# Side-chain changes in a minibinder against Leptospira CheD

The target was the probable chemoreceptor glutamine deamidase CheD from Leptospira.

Target sequence: MCLISFHWTGHFVMKQKVYLNIGEAYFTSGIYEIRTILGSCVSVCLFHERTKHSAINHILLPGSLGKLEEKQSLRYGITSMELLINEFVKLNIPRNELKAKIFGGSQTLKLTTNNAGPKNIMFVKDFLQTEKIPIISEDTGGELYRKLVFHTDNYDVFITKLQPNVSTEILTQERHFETKVRERMVKKTSVFTF

Starting binder sequence: DRLEPPKGLLSREPDIIRLKAASLPDLFFVTIYLKAERAIRNARRRRGPRAAREVRRRARRLQEQLEEAEREGGEPLERAYRRASRELRELM

Here is the predicted structure of the unmutated complex.
């Protein structure tokens, strides 16, 4: 059972709800509530008010101990962001009219050794600054994880901070994702028959 | 008329596009598909349907080369991606 939020003006009108998983992105001109949970990942919400187009992603840079892995991790992040921007460019929407909101990048005390949250935040901020896309709203860092709801009709973002026990489950999902990405970056060609 | 999107990596509804790219190879396939789609549309708008079909054929070949390179993975895949990206940019 889903209770309609009190924000509705006396009519029970439900926006279509979609969930954003790690490594996914949405681009839309429609009216949606896009929902996700953020640990050390960062979501970038991009939007263009005049044309009513918006996009959101869920960025986790793969961890790296070497320069080669770091280059591939950075390329993953850059390519991921370029995909998002290119959907606007495809519609002849100028980059200098885009606005961004960014969220996530938490770091718990148990994750201090890999610093994924701060790295994701730094990457996103550097990328958006280079593209000259202003960040007009931000809630990043800290030790609590976030539930995020992005409304694509008015571009509002609602954040709920999550209890510590949920954070452990999110960390497990993020480690699984990172392992999957690292395995694909390193080993595919070594399995041929001789 | 239209390129096939990368299997399982992109879905398109009337007013929303979902991208699922959990790895660098996935991003390469999605990126090449989207660049090719743009090149085809530009060719149709500027030079007509016959030019669009020619660009589509070239894009299909680049997709196939990327798929072949994926079986090798690693550096061969990255080289195929860079080549495909460059060739599609030249078709724009």

The structures and binding effects described here, however plausible, were all computed rather than measured.

## Mutant 1: I17L

According to the prediction, I17L made the binder better at holding the target. Position 17 lay in the binder's second strand, where both isoleucine and leucine paired backbone to backbone with target F27 and packed against it. Leucine also reached target E87, and several contacts changed elsewhere, so no single contact clearly explained the gain. This mutant replaced the starting design as the baseline.

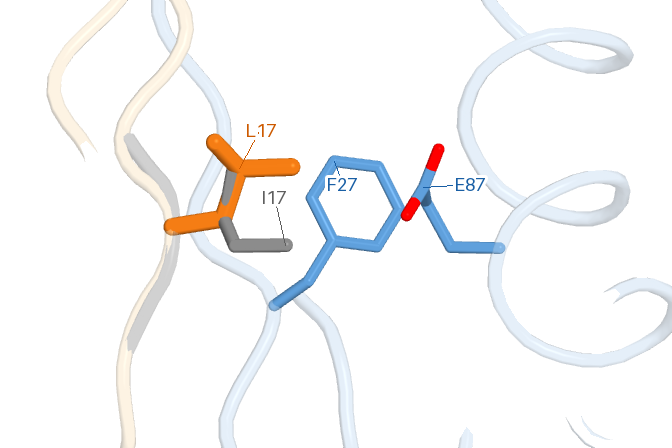
I17L beside target F27 and E87, with the old side chain in gray, the new one in orange and target residues in blue. Here and below, any dashes link polar atoms that lie close in one sampled model; the text counts only contacts that most of the models share.

## Mutant 2: D15T/L19I

For D15T/L19I, the predicted call was reduced binding. Binder D15, in the loop before the second strand, had hydrogen-bonded to target T28, S29 and Y32. The pose shifted, and threonine met target Y26 and F27 instead. Binder I19 lay against target Y76, T79, S80 and L83, while the backbone pairing with target A25 passed from position 19 to 17. The strand had apparently slipped out of register, though neither change could be blamed alone. Both were dropped.

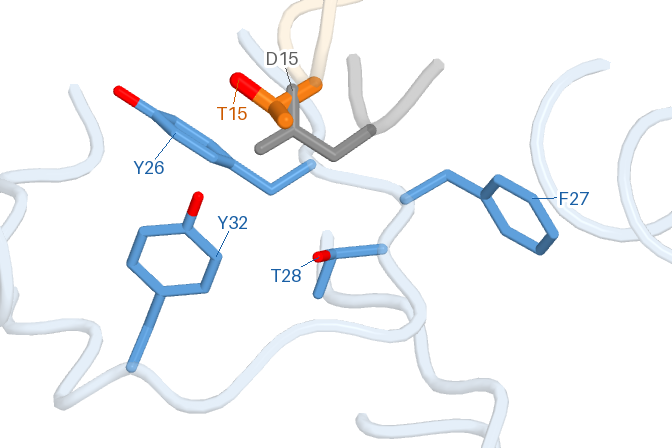
D15T near target Y26, F27, T28 and Y32, with the old binder laid onto the new pose.

## Mutant 3: I16A/R38E

I16A/R38E greatly improved predicted binding. In the binder's strand, alanine still touched target Y26, T28 and Y32, suggesting that isoleucine's bulk was unnecessary. In the first helix, R38 had only grazed target K90, whereas glutamate packed against it, plausibly a better match for a positive lysine. Binder R18 also gained a hydrogen bond to the backbone of target Y19, and binder L17 let go of target E87. The credit could not be divided, and both changes entered the baseline.

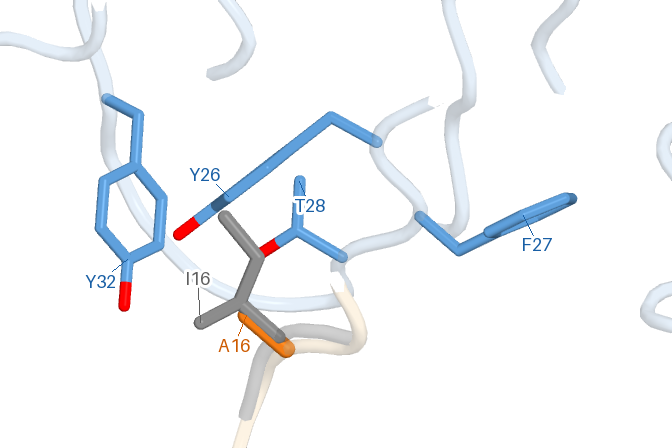
I16A with target Y26, F27, T28 and Y32.

## Mutant 4: K20R/G73Q

The modelled interaction of the K20R/G73Q mutant kept roughly the strength of the baseline. Binder K20, in the second strand, had rested against target E24, and arginine added a salt bridge to it. Binder G73, in a loop, had brushed target K187, while glutamine found no lasting partner. The extra salt bridge brought no evident benefit in this pair, and neither change was kept.

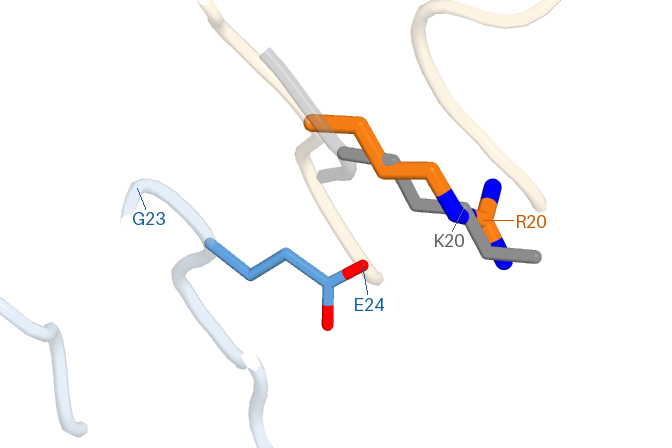
K20R beside target G23 and E24.

## Mutant 5: L17P

The L17P mutation severely compromised predicted affinity for the target. Leucine had made a backbone hydrogen bond with target F27; with proline, the binder could not be placed reliably. Proline lacks an amide hydrogen and restricts backbone geometry, so it probably disrupted the pairing of the two strands. The baseline kept L17.

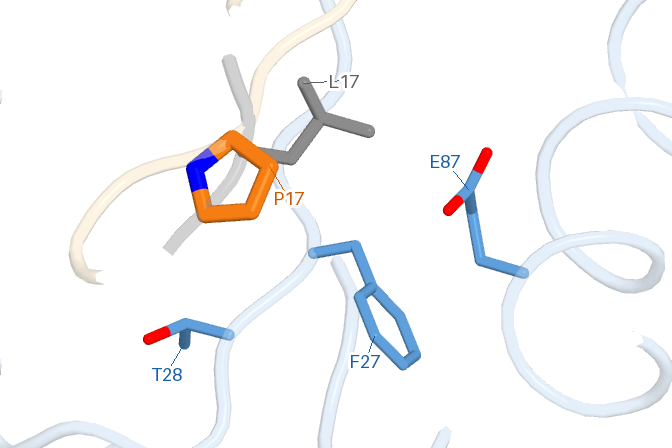
L17P with target F27, T28 and E87.

## Mutant 6: R18T

The prediction indicated that R18T made the binder worse at holding the target. From the second strand, arginine had formed a salt bridge with target E24, hydrogen-bonded to the backbone of target Y19 and lain against target Y26. Threonine kept only the Y26 contact, presumably because a short, neutral side chain could not replace arginine's long reach and charged tip. Binder A16 also lost touch with target Y32, and binder F28 with target T79. The change was discarded.

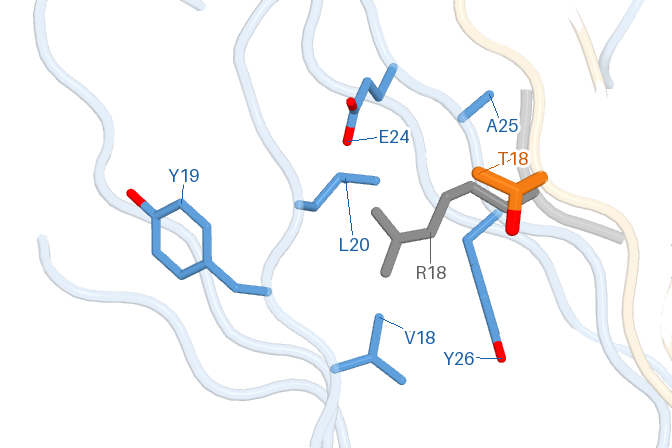
R18T among target residues including Y19, E24 and Y26.

## Mutant 7: L24D

The predicted verdict on L24D was sharply reduced binding. L24, at the start of the binder's first helix, had nestled against target R75, Y76 and M185. The mutant had no dependable pose. Although aspartate might seem a good partner for target R75, the site probably needed leucine's nonpolar surface, and burying a carboxylate away from water is costly. The baseline was unchanged.

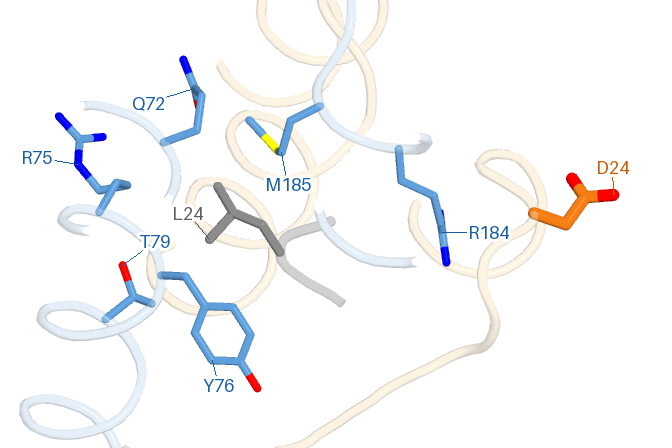
L24D laid onto the earlier design's pose, near target R75, Y76 and M185.

## Mutant 8: L17E/R18M

L17E/R18M greatly weakened predicted binding. These neighboring strand residues had engaged target F27 through L17, and target Y19, E24 and Y26 through R18. The new complex was too uncertain for its contacts to be read. Glutamate may have been unwelcome near target F27 and the acidic E87, while methionine could not supply arginine's salt bridge. Their effects were not separated, and neither was carried forward.

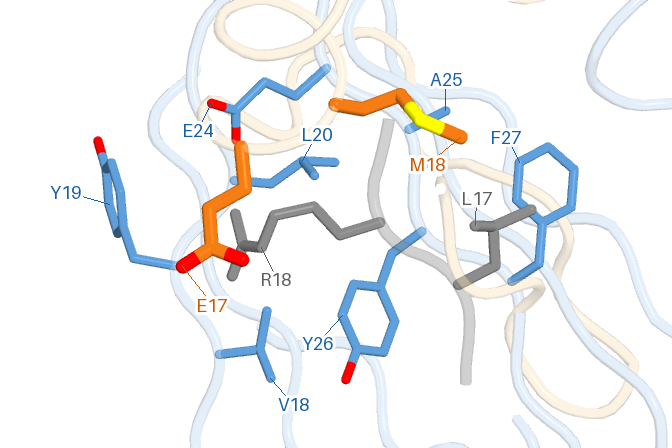
L17E/R18M laid onto the earlier design's pose, with target Y19, E24, Y26 and F27.

## Mutant 9: R18A

The computed interaction of the R18A mutant lost much of its strength against the baseline. Alanine removed the parts of binder R18 that had reached target Y19, E24 and Y26, and no trustworthy pose emerged. Since alanine could still offer backbone hydrogen bonds, the result pointed to the arginine side chain itself as important. R18 stayed.

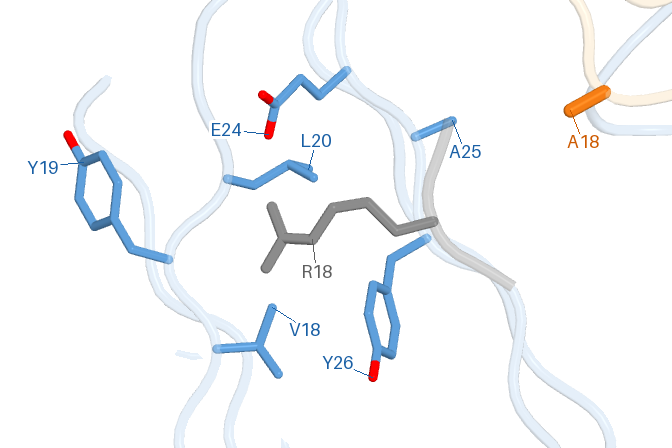
R18A superposed on the earlier design's pose, near target Y19, E24 and Y26.

## Mutant 10: R18F

The R18F mutation badly compromised predicted affinity. Phenylalanine still packed against target Y26, but made neither the salt bridge to target E24 nor the hydrogen bond to target Y19. Elsewhere, binder L17 regained target E87 and binder F28 lost target T79. Packing alone seemed insufficient at position 18, although the contacts did not explain why phenylalanine fared worse than threonine. The baseline stood.

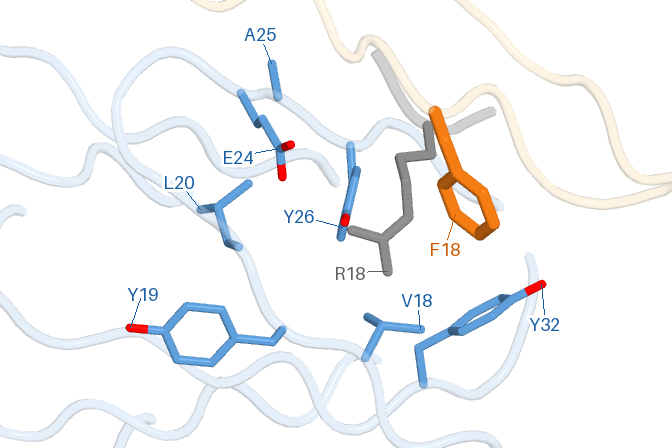
R18F with target Y19, E24, Y26 and Y32.

## Mutant 11: R18F/L24K

According to the prediction, R18F/L24K left the binder far worse at holding the target. No reliable arrangement of the two proteins was found. The pair removed the strand arginine that bonded to target Y19 and E24, and put a positive charge where the helix leucine had met target R75, Y76 and M185. R18F had already been very damaging alone, so this mutant said little about lysine at position 24. Both changes were set aside.

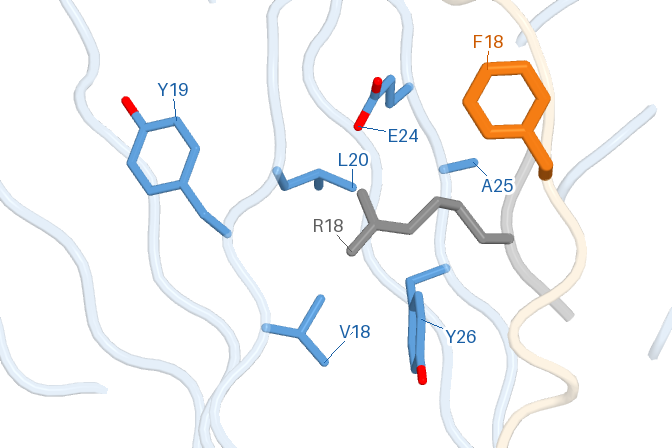
R18F in the double mutant, laid onto the earlier design's pose, with target Y19, E24 and Y26.

## Mutant 12: L19V

For L19V, the predicted call was enhanced binding. This strand position kept its backbone hydrogen bond with target A25 and its contact with target L83, while its other packing partner changed from target A25 to F27. Valine branches close to the backbone and favors strand conformations, so it may have steadied the pairing while fitting this nonpolar patch. The mutant became the baseline.

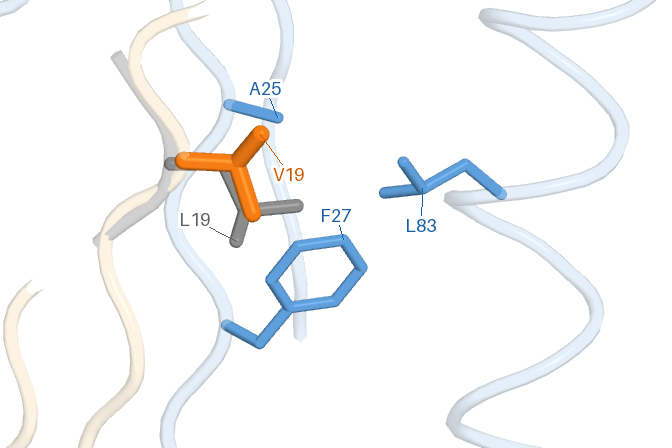
L19V beside target A25, F27 and L83.

## Mutant 13: A22F/R71A

A22F/R71A had essentially no effect on predicted binding. A22, in the loop after the binder's second strand, had made only glancing contact with target F177, K180 and V181; phenylalanine settled against F177. In the second helix, R71A removed a marginal contact with target K188. Binder S23 also lost its hydrogen bond to target R184, which may have offset the new aromatic packing. Neither change was retained.

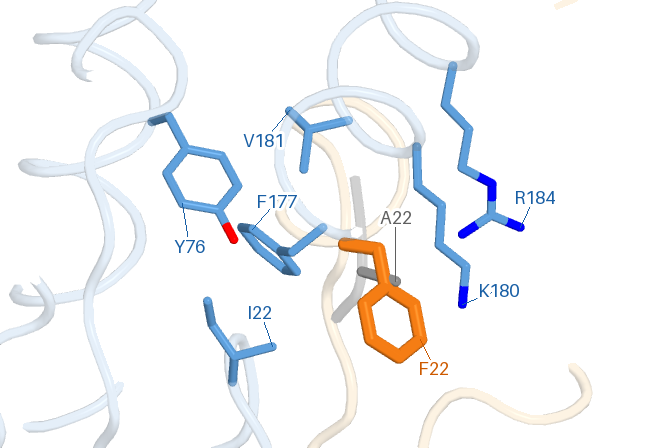
A22F near target F177, K180, V181 and R184.

## Mutant 14: A22D/G74P

The modelled interaction of the A22D/G74P mutant gained strength over the baseline. Aspartate in the binder's loop packed against target F177 and K180 and formed a salt bridge with the lysine. In the third helix, G74 had skimmed target Q72, M185 and T189, whereas proline rested on target K187. Binder A21 also gained a backbone hydrogen bond with target G23. Charge pairing and a stiffer helix start were both plausible contributors, but neither was tested alone. Both changes joined the baseline.

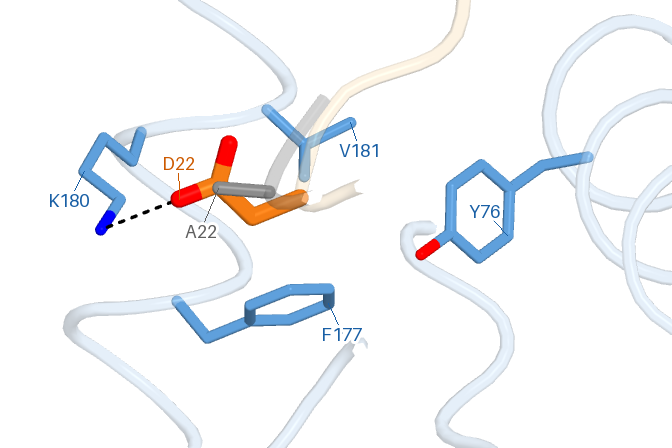
A22D with target Y76, F177, K180 and V181.

## Mutant 15: L17W/D22Y

The L17W/D22Y changes strongly compromised predicted affinity. Tryptophan preserved the strand's contacts with target F27 and reached target E87. In the loop, tyrosine kept touching target F177 and hydrogen-bonded to target E24, but gave up the salt bridge to target K180. Binder V19 lost contact with target F27, and binder L24 with target M185. One or both large rings may therefore have disturbed the surrounding fit, and the pair was rejected.

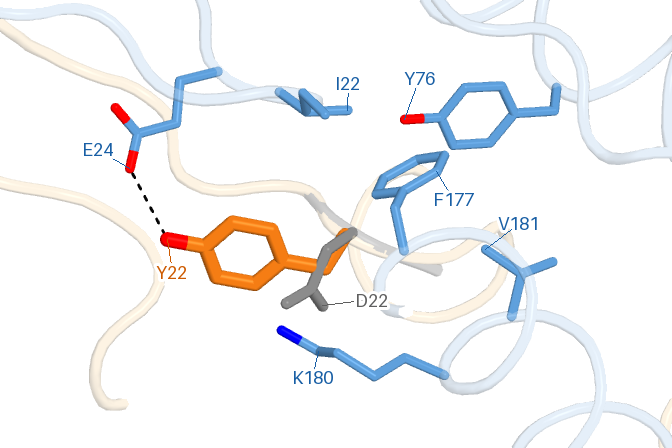
D22Y near target E24, F177 and K180.

## Mutant 16: L34M/E72F

By the prediction, L34M/E72F made the binder no better or worse at holding the target. In the first helix, methionine kept leucine's backbone hydrogen bond to target K90 and added packing against target L83 and E87. In the second, phenylalanine met target T189, where glutamate had scarcely reached target K187. Binder V19 meanwhile lost target L83, so packing may have been redistributed more than improved. The baseline remained as it was.

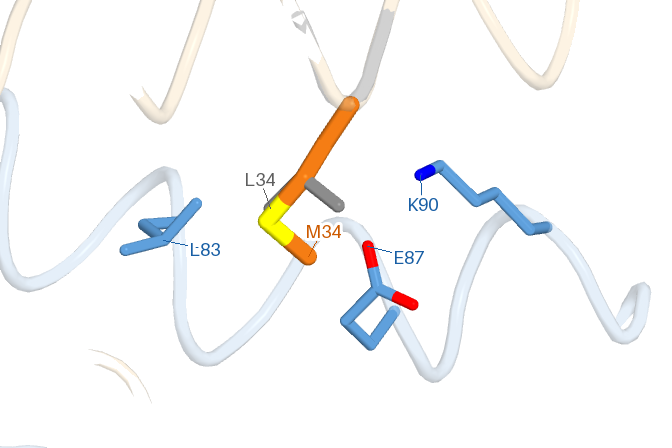
L34M beside target L83, E87 and K90.

## Mutant 17: D15L/G73E

The predicted result for D15L/G73E was greatly reduced binding. Leucine at binder position 15 preserved the loop's backbone bonds to target T28 and S29, but lost aspartate's hydrogen bond and packing with target Y32. Binder A16 also lost target T28. At loop position 73, glutamate lay against target K188 and T189, replacing glycine's faint contact with K187. Losing the Y32 bond was a plausible cause, though G73E could not be excluded. Neither change was kept.

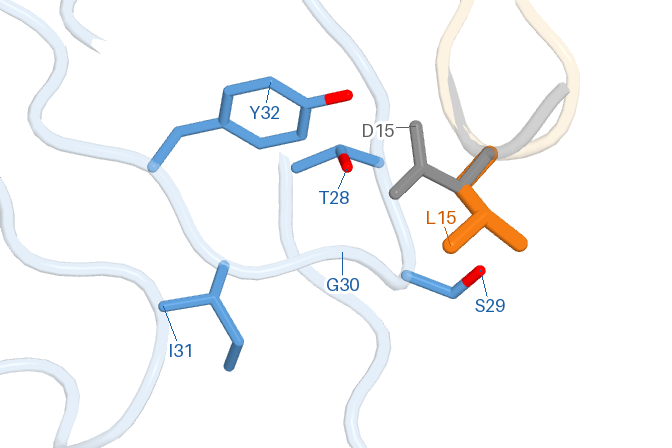
D15L with target T28, S29, G30 and Y32.

## The overall best design

The best design was mutant 14, which carried I16A/I17L/L19V/A22D/R38E/G74P relative to the start. It was predicted to bind far better than the starting design, and its interface was modelled with confidence.

Final binder sequence: DRLEPPKGLLSREPDALRVKADSLPDLFFVTIYLKAEEAIRNARRRRGPRAAREVRRRARRLQEQLEEAEREGPEPLERAYRRASRELRELM

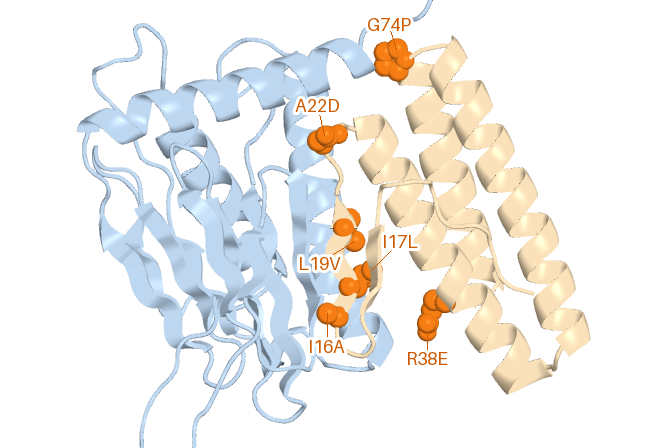
The whole final complex, with the target in pale blue, the binder in pale orange and the side chains that differ from the start as orange spheres.

## What this target wants from a binder

The predictions favored a binder strand paired with the backbone of target A25 and F27, carrying small to medium nonpolar side chains: alanine at 16, leucine at 17 and valine at 19. At 18 they favored arginine, which reached target Y19, E24 and Y26 together and outperformed every replacement tried. The best design flanked this strand with aspartates, at 15 for target Y32 and at 22 for target K180.

Against the target's helices, the predictions favored leucine at binder position 24, touching target R75, Y76 and M185. Binder L27 and F28 extended that packing, and binder D26, E70 and E78 paired with the target's basic residues, although these were never varied. Glutamate at 38 and proline at 74 accompanied gains, but like the choices at 15, 16 and 22, they were assessed only in paired changes.

The predictions argued against proline at binder position 17, loss of arginine at 18 and aspartate at 24. Less directly, they disfavored replacing binder D15 or combining large aromatic rings at 17 and 22. Extra contacts at the margins offered no assurance of stronger predicted binding.